Designing a minibinder against a Pseudomonas phosphatase

The site on this Pseudomonas phosphatase posed a problem of mixed chemistry: a helical face carrying aromatic and aliphatic side chains lay among acidic, basic and polar groups. A 64-residue minibinder had to cover the nonpolar surface while accommodating its polar surroundings.

Target sequence: MPTPPSNFTAVLLGLSGCLVDFGARSKTATPAPVHPFNHGAAATRLEPAWAETQPISNEQAQPTPGALELLFALQRKNITCAWIDDLAPQTASALTQELPDWLDGCLAKRAWPAPDACWQALIDLQAEQHSGCILIGSDPQMLQAALNAGFWTVGLAACGAACGKSLAEWQRLDTQTREKLRADATLQLYRLGVHSVIDDLTDAQSCLAELYKRYSKGERP

Starting binder: MADDDEERERREREERFRRLRYLLKDHQKAKDSPGYEERYKSVLKFLKDELTDDEFEELMRRAR

Modelled complex:
């Protein structure tokens, strides 16, 4: 067969609720992304009157389980990767403090589920085949954007806003409650049509290996 | 000097144009894939947003 790929073209990773910020809690604290849509200046809209944006806690900036192991494995294999999210720049800056300095990122200029940010990231990374790109994340709208872009997609069932728990809160849940939350998130993610679902990034390397087998045999997303 | 800034900007624009052209060509190769027609419309919209009208016309001309 023509063109067995030697590797994935690129791996995109959500920031909030994926690499960091277990439970995706910073997205509820981020002002609406007014700037990319219509107002060049937000002069006619008040920022929330309480104006006290909650700072990103040190806990929110901590890498999620498996995140650093995945990033270093991708680096070791020379697999192109970057984070992607639709956060405010200041929030993204705060959330990336504990991630490796070499990790590039892409902030979406157009709202999910438009595929534009996925393609912008591919262009910025000089990745040439969209069908060899993977997005791993927890945000259903971001995952839909990746599907719309023609990427492989992996959903995270434990880390996202659907569960909404910090890692410490998640770890304190009893088994039955945790399994119900995870099962509900898993169902939602598969209904989107994602290609695989895992709990968090501890299983990401094995998940990528399985997807690579499908890709190398000619399957496309 | 302003010449250095202008030359840098020209090179960056040419490189971006090349990358966007590759994006279009890659999607054209996938014409038999499910959802191609809708995705291709989205790619064209993306390219029109990223390029001037003249650049878009030139890109489409080269894609023939």

At the start, the binder's first helix lay against target Ile123, Trp119 and His130, and its second against Trp119 and Asp116. Nothing was measured in a lab: structures were predicted, and each effect was judged from a computed score for the interface. Each design mutated the baseline, the best binder up to that point.

The first design changed serine 42 to glutamate and phenylalanine 46 to isoleucine, and predicted binding was weaker. Both original residues, on the second helix, had rested against target Trp119, with Phe46 also touching Asp116. The mutant could not be placed reliably. Added charge near Asp116 or the missing ring could have been responsible.

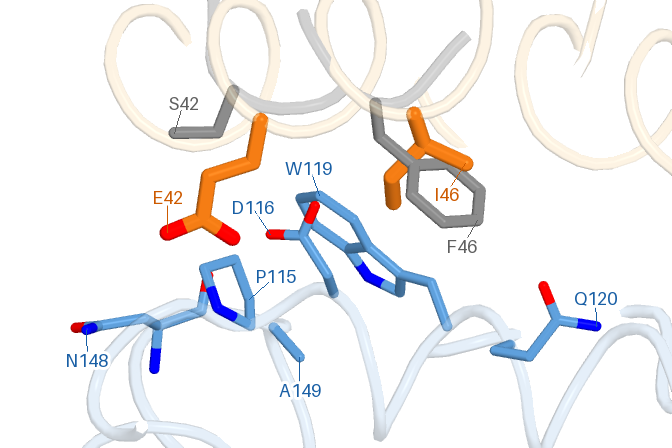
Serine 42 to glutamate and phenylalanine 46 to isoleucine, overlaid on the earlier pose near target Asp116 and Trp119, with old side chains gray, new ones orange and target residues blue. Throughout, dashed lines are the polar contacts of just the one model drawn; the text goes by what most predictions agree on, which may be fewer bonds.

With aspartate 26 to glutamate and arginine 39 to aspartate, computed binding went down sharply. Asp26, on the first helix, had hydrogen-bonded to target His130. Arg39, on the second, had lain against Trp119 and bonded to the Asn148 backbone. No dependable pose emerged, though a short acid seemed a poor substitute for arginine's reach and hydrogen-bond donors.

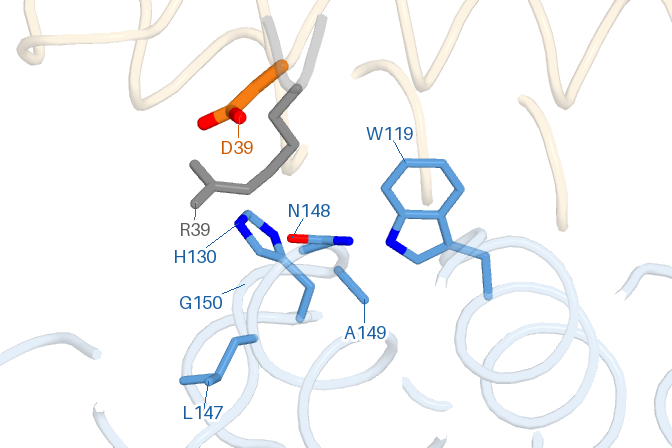
Arginine 39 to aspartate, overlaid on the earlier pose near target Trp119 and Asn148.

Changing arginine 19 to tyrosine underperformed in silico. This first-helix arginine had leaned on target Ile123 and Gln126. A rigid ring may have fitted less easily than a flexible chain, but the mutant's placement was too uncertain to tell.

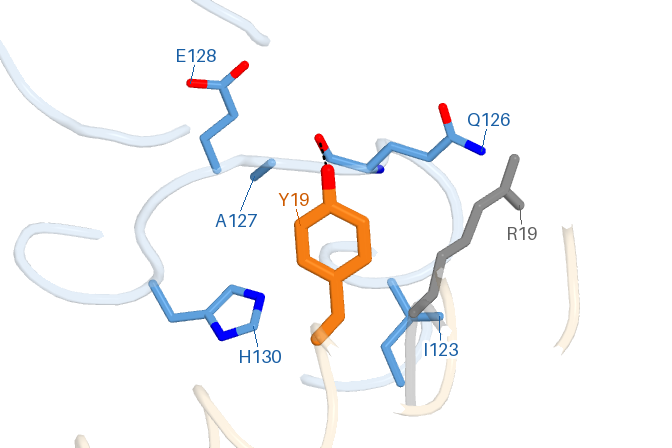
Arginine 19 to tyrosine, with target Ile123, Gln126 and Glu128.

A design combining arginine 39 to lysine with valine 43 to isoleucine was inferior by the score. Both positions had faced target Trp119, and the new pose was unreliable. Lysine kept the charge but lacked the flat guanidinium that can lie on a ring while donating hydrogen bonds. Neither mutation was tested separately.

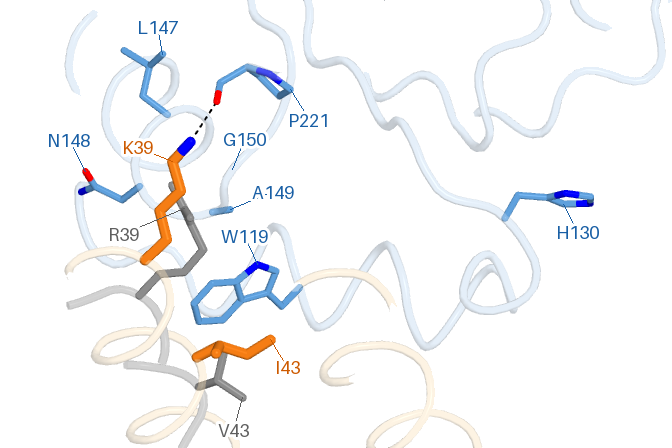
Arginine 39 to lysine and valine 43 to isoleucine, with target Trp119 and Asn148.

Lysine 45 to arginine made predicted binding much stronger. On the second helix, the lysine had sat near the like charge of target Arg110. The arginine formed a salt bridge with Asp116, hydrogen-bonded to the Ala41 backbone and touched Ala42, suggesting that its branched tip could engage helix and loop together. Binder Glu38 and Ser42 also picked up target His39, while Arg16 lost its bond to Gln120. This design became the baseline.

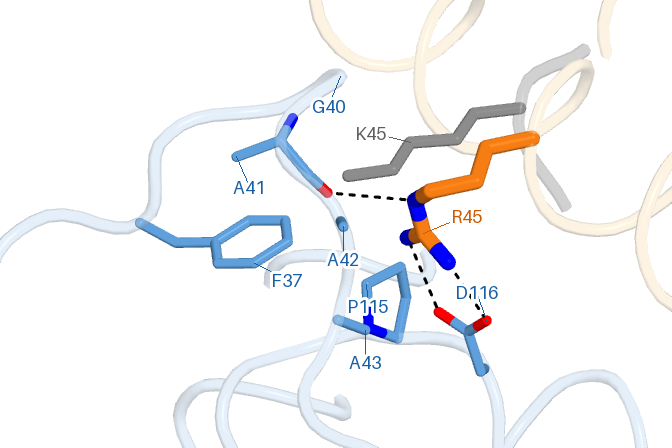
Lysine 45 to arginine, with target Ala41, Ala42 and Asp116.

Next came lysine 41 to asparagine with phenylalanine 46 to tryptophan, and computed binding went down. The shorter Asn41 gave up the lysine's contact with target His39. Trp46 kept Asp116, Trp119 and Gln120 and added Ile123, so broader coverage did not ensure a better prediction. Either mutation could have carried the cost.

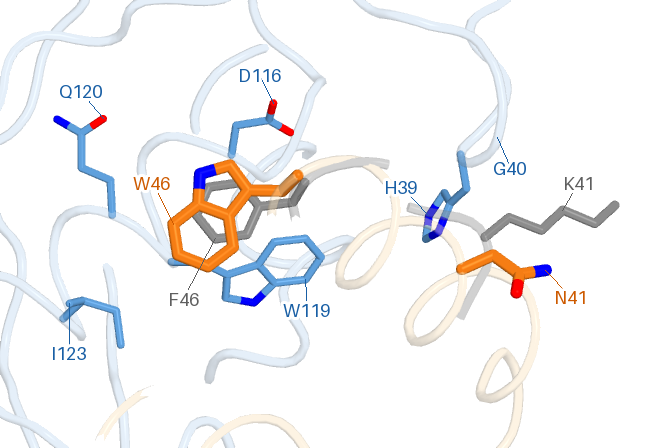
Lysine 41 to asparagine and phenylalanine 46 to tryptophan, with target His39, Trp119 and Ile123.

Arginine 45 to lysine, together with phenylalanine 46 to asparagine, was predicted to destabilize the complex severely. The residues that had bridged to target Asp116 and covered Trp119 were both gone, and no trustworthy pose remained. Since the starting binder had docked with Lys45, the small polar Asn46 probably accounted for the lost pose.

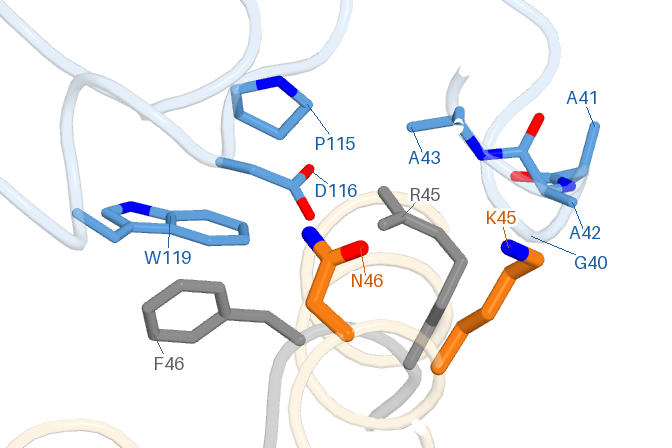
Arginine 45 to lysine and phenylalanine 46 to asparagine, overlaid on the earlier pose near target Asp116 and Trp119.

Valine 43 to glutamine, on its own, was far inferior by the score. The valine had sat against target Trp119, and the mutant had no well-defined placement. A polar amide was presumably ill suited to this nonpolar contact.

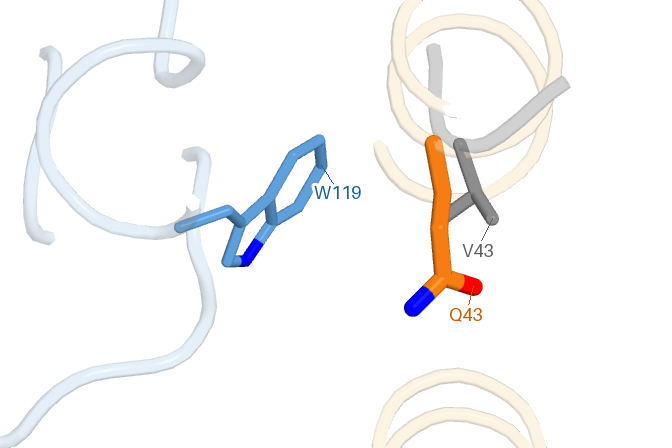
Valine 43 to glutamine, with target Trp119.

With leucine 23 to phenylalanine and glutamate 38 to tyrosine, predicted binding was essentially unchanged. On the first helix, Phe23 kept the leucine's contact with target Trp119 and added Ile123. On the second, Tyr38 found no stable partner where the glutamate had touched His39. Binder Arg18 also lost its salt bridge to Glu128. Gains and losses may have cancelled, and neither mutation was retained.

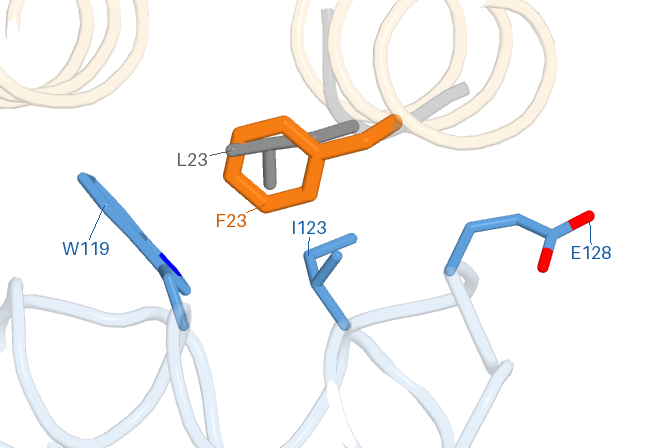
Leucine 23 to phenylalanine, with target Trp119 and Ile123.

Replacing arginine 45 with phenylalanine underperformed in silico. The ring lay against target Arg110 but could supply neither the salt bridge to Asp116 nor the hydrogen bond to Ala41. Binder Arg39 also lost its bond to the Asn148 backbone. As with lysine, the comparison suggested that this position benefited from arginine's particular pairing of charge and shape.

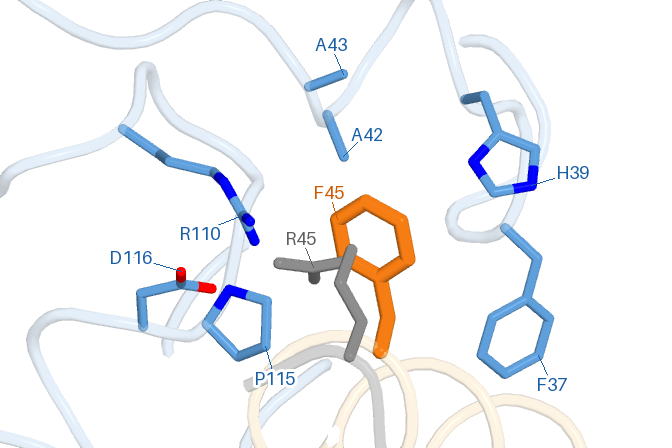
Arginine 45 to phenylalanine, with target Ala42, Arg110 and Asp116.

Another design paired arginine 19 to leucine with glutamate 38 to tyrosine, and computed binding went up. Leu19 surrendered the arginine's salt bridge to target Glu128 and hydrogen bond to Gln126, but still touched both residues. Tyr38 now bonded to the His39 backbone and spread over His39, Gly40, Pro115 and Asn148, far more surface than the glutamate had covered. That plausibly helped, although the same tyrosine had found no partner alongside Phe23, so it could not take sole credit. Both mutations entered the baseline.

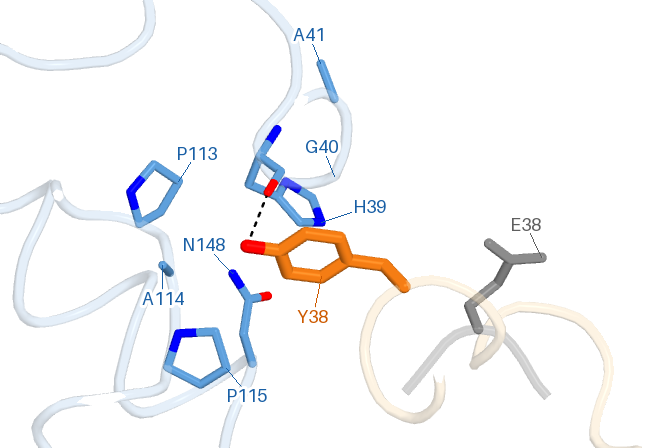
Glutamate 38 to tyrosine, with target His39, Gly40, Pro115 and Asn148.

Phenylalanine 46 to tyrosine with glutamate 50 to isoleucine gave weaker predicted binding. Tyr46 gained hydrogen bonds to target Gln120 but lost Ile123, while position 50, farther along the second helix, only grazed the target with either residue. Binder Tyr38 also slipped off Asn148. The new polar bonds may not have repaid the lost packing.

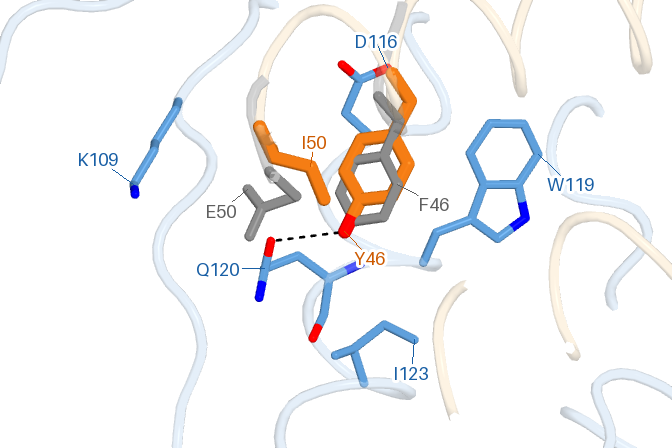
Phenylalanine 46 to tyrosine and glutamate 50 to isoleucine, with target Gln120 and Ile123.

Arginine 18 to glutamine plus aspartate 26 to asparagine underperformed by a wide margin in silico. Gln18 dropped the salt bridge to target Glu128, and Asn26 still touched His130 but no longer bonded to its backbone. Binder Leu23 also left His130, and Arg39 left Trp119. Removing two charges apparently loosened the interface, though their shares could not be separated.

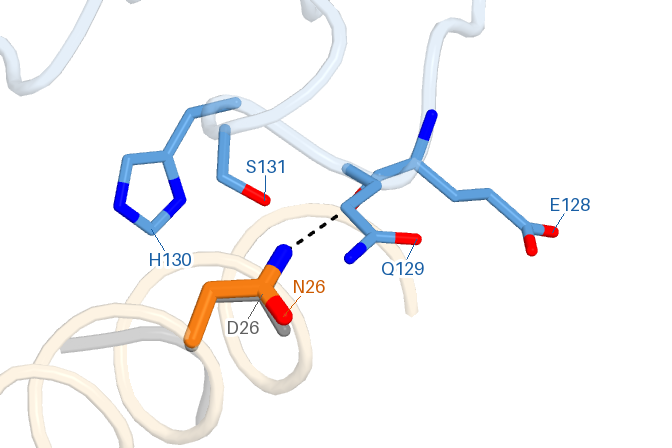
Aspartate 26 to asparagine, with target Gln129, His130 and Ser131.

Tyrosine 22 to serine with valine 43 to isoleucine was superior by the score. The first-helix tyrosine had rested on target Glu128, whereas the serine touched Gln129 and bonded to the His130 backbone. Ile43 kept the valine's contact with Trp119. Binder Asp26 gained a hydrogen bond to His130 and Leu19 shifted toward Leu122 and Gln129, while Arg18 lost its salt bridge. The smaller serine may have let the helix settle closer to this loop, though isoleucine could also have contributed. Both were carried forward.

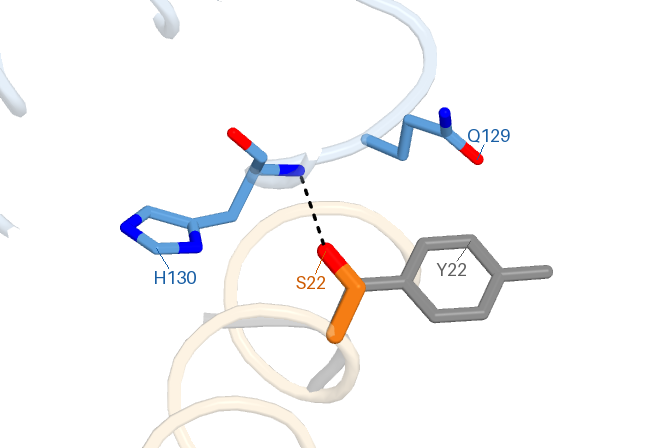
Tyrosine 22 to serine near target Gln129 and His130, with the old binder overlaid on the new pose.

Arginine 18 to lysine left computed binding about level. Either side chain only brushed target Glu128, so the swap probably had little to disturb. Arginine was kept.

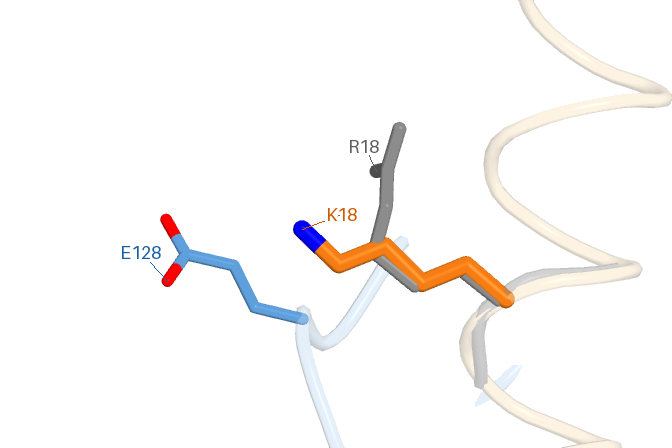
Arginine 18 to lysine, with target Glu128.

The best design overall carried Leu19, Ser22, Tyr38, Ile43 and Arg45. It far outperformed the starting binder in silico, with a confidently predicted interface.

Final binder: MADDDEERERREREERFRLLRSLLKDHQKAKDSPGYEYRYKSILRFLKDELTDDEFEELMRRAR

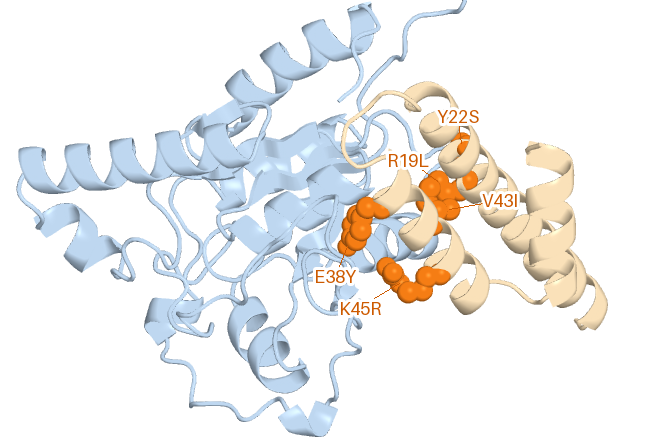
The final complex, with the target pale blue, the binder pale orange and the mutated side chains as orange spheres.

The predictions favored nonpolar cover for target Trp119 and Ile123: leucine at binder positions 19 and 23, valine or isoleucine at 43, and phenylalanine at 46. Around this core they favored Arg45 paired with target Asp116, Arg39 reaching the Leu147 and Asn148 backbone, Ser22 and Asp26 hydrogen-bonding to His130, and Tyr38 against Phe37 and Asn148. Arg45 had the clearest support, since most other positions changed in pairs. The predictions argued against glutamine at 43, tyrosine at 19, and lysine or phenylalanine at 45, and every design that replaced binder Asp26, Arg39 or Phe46 fell below its baseline.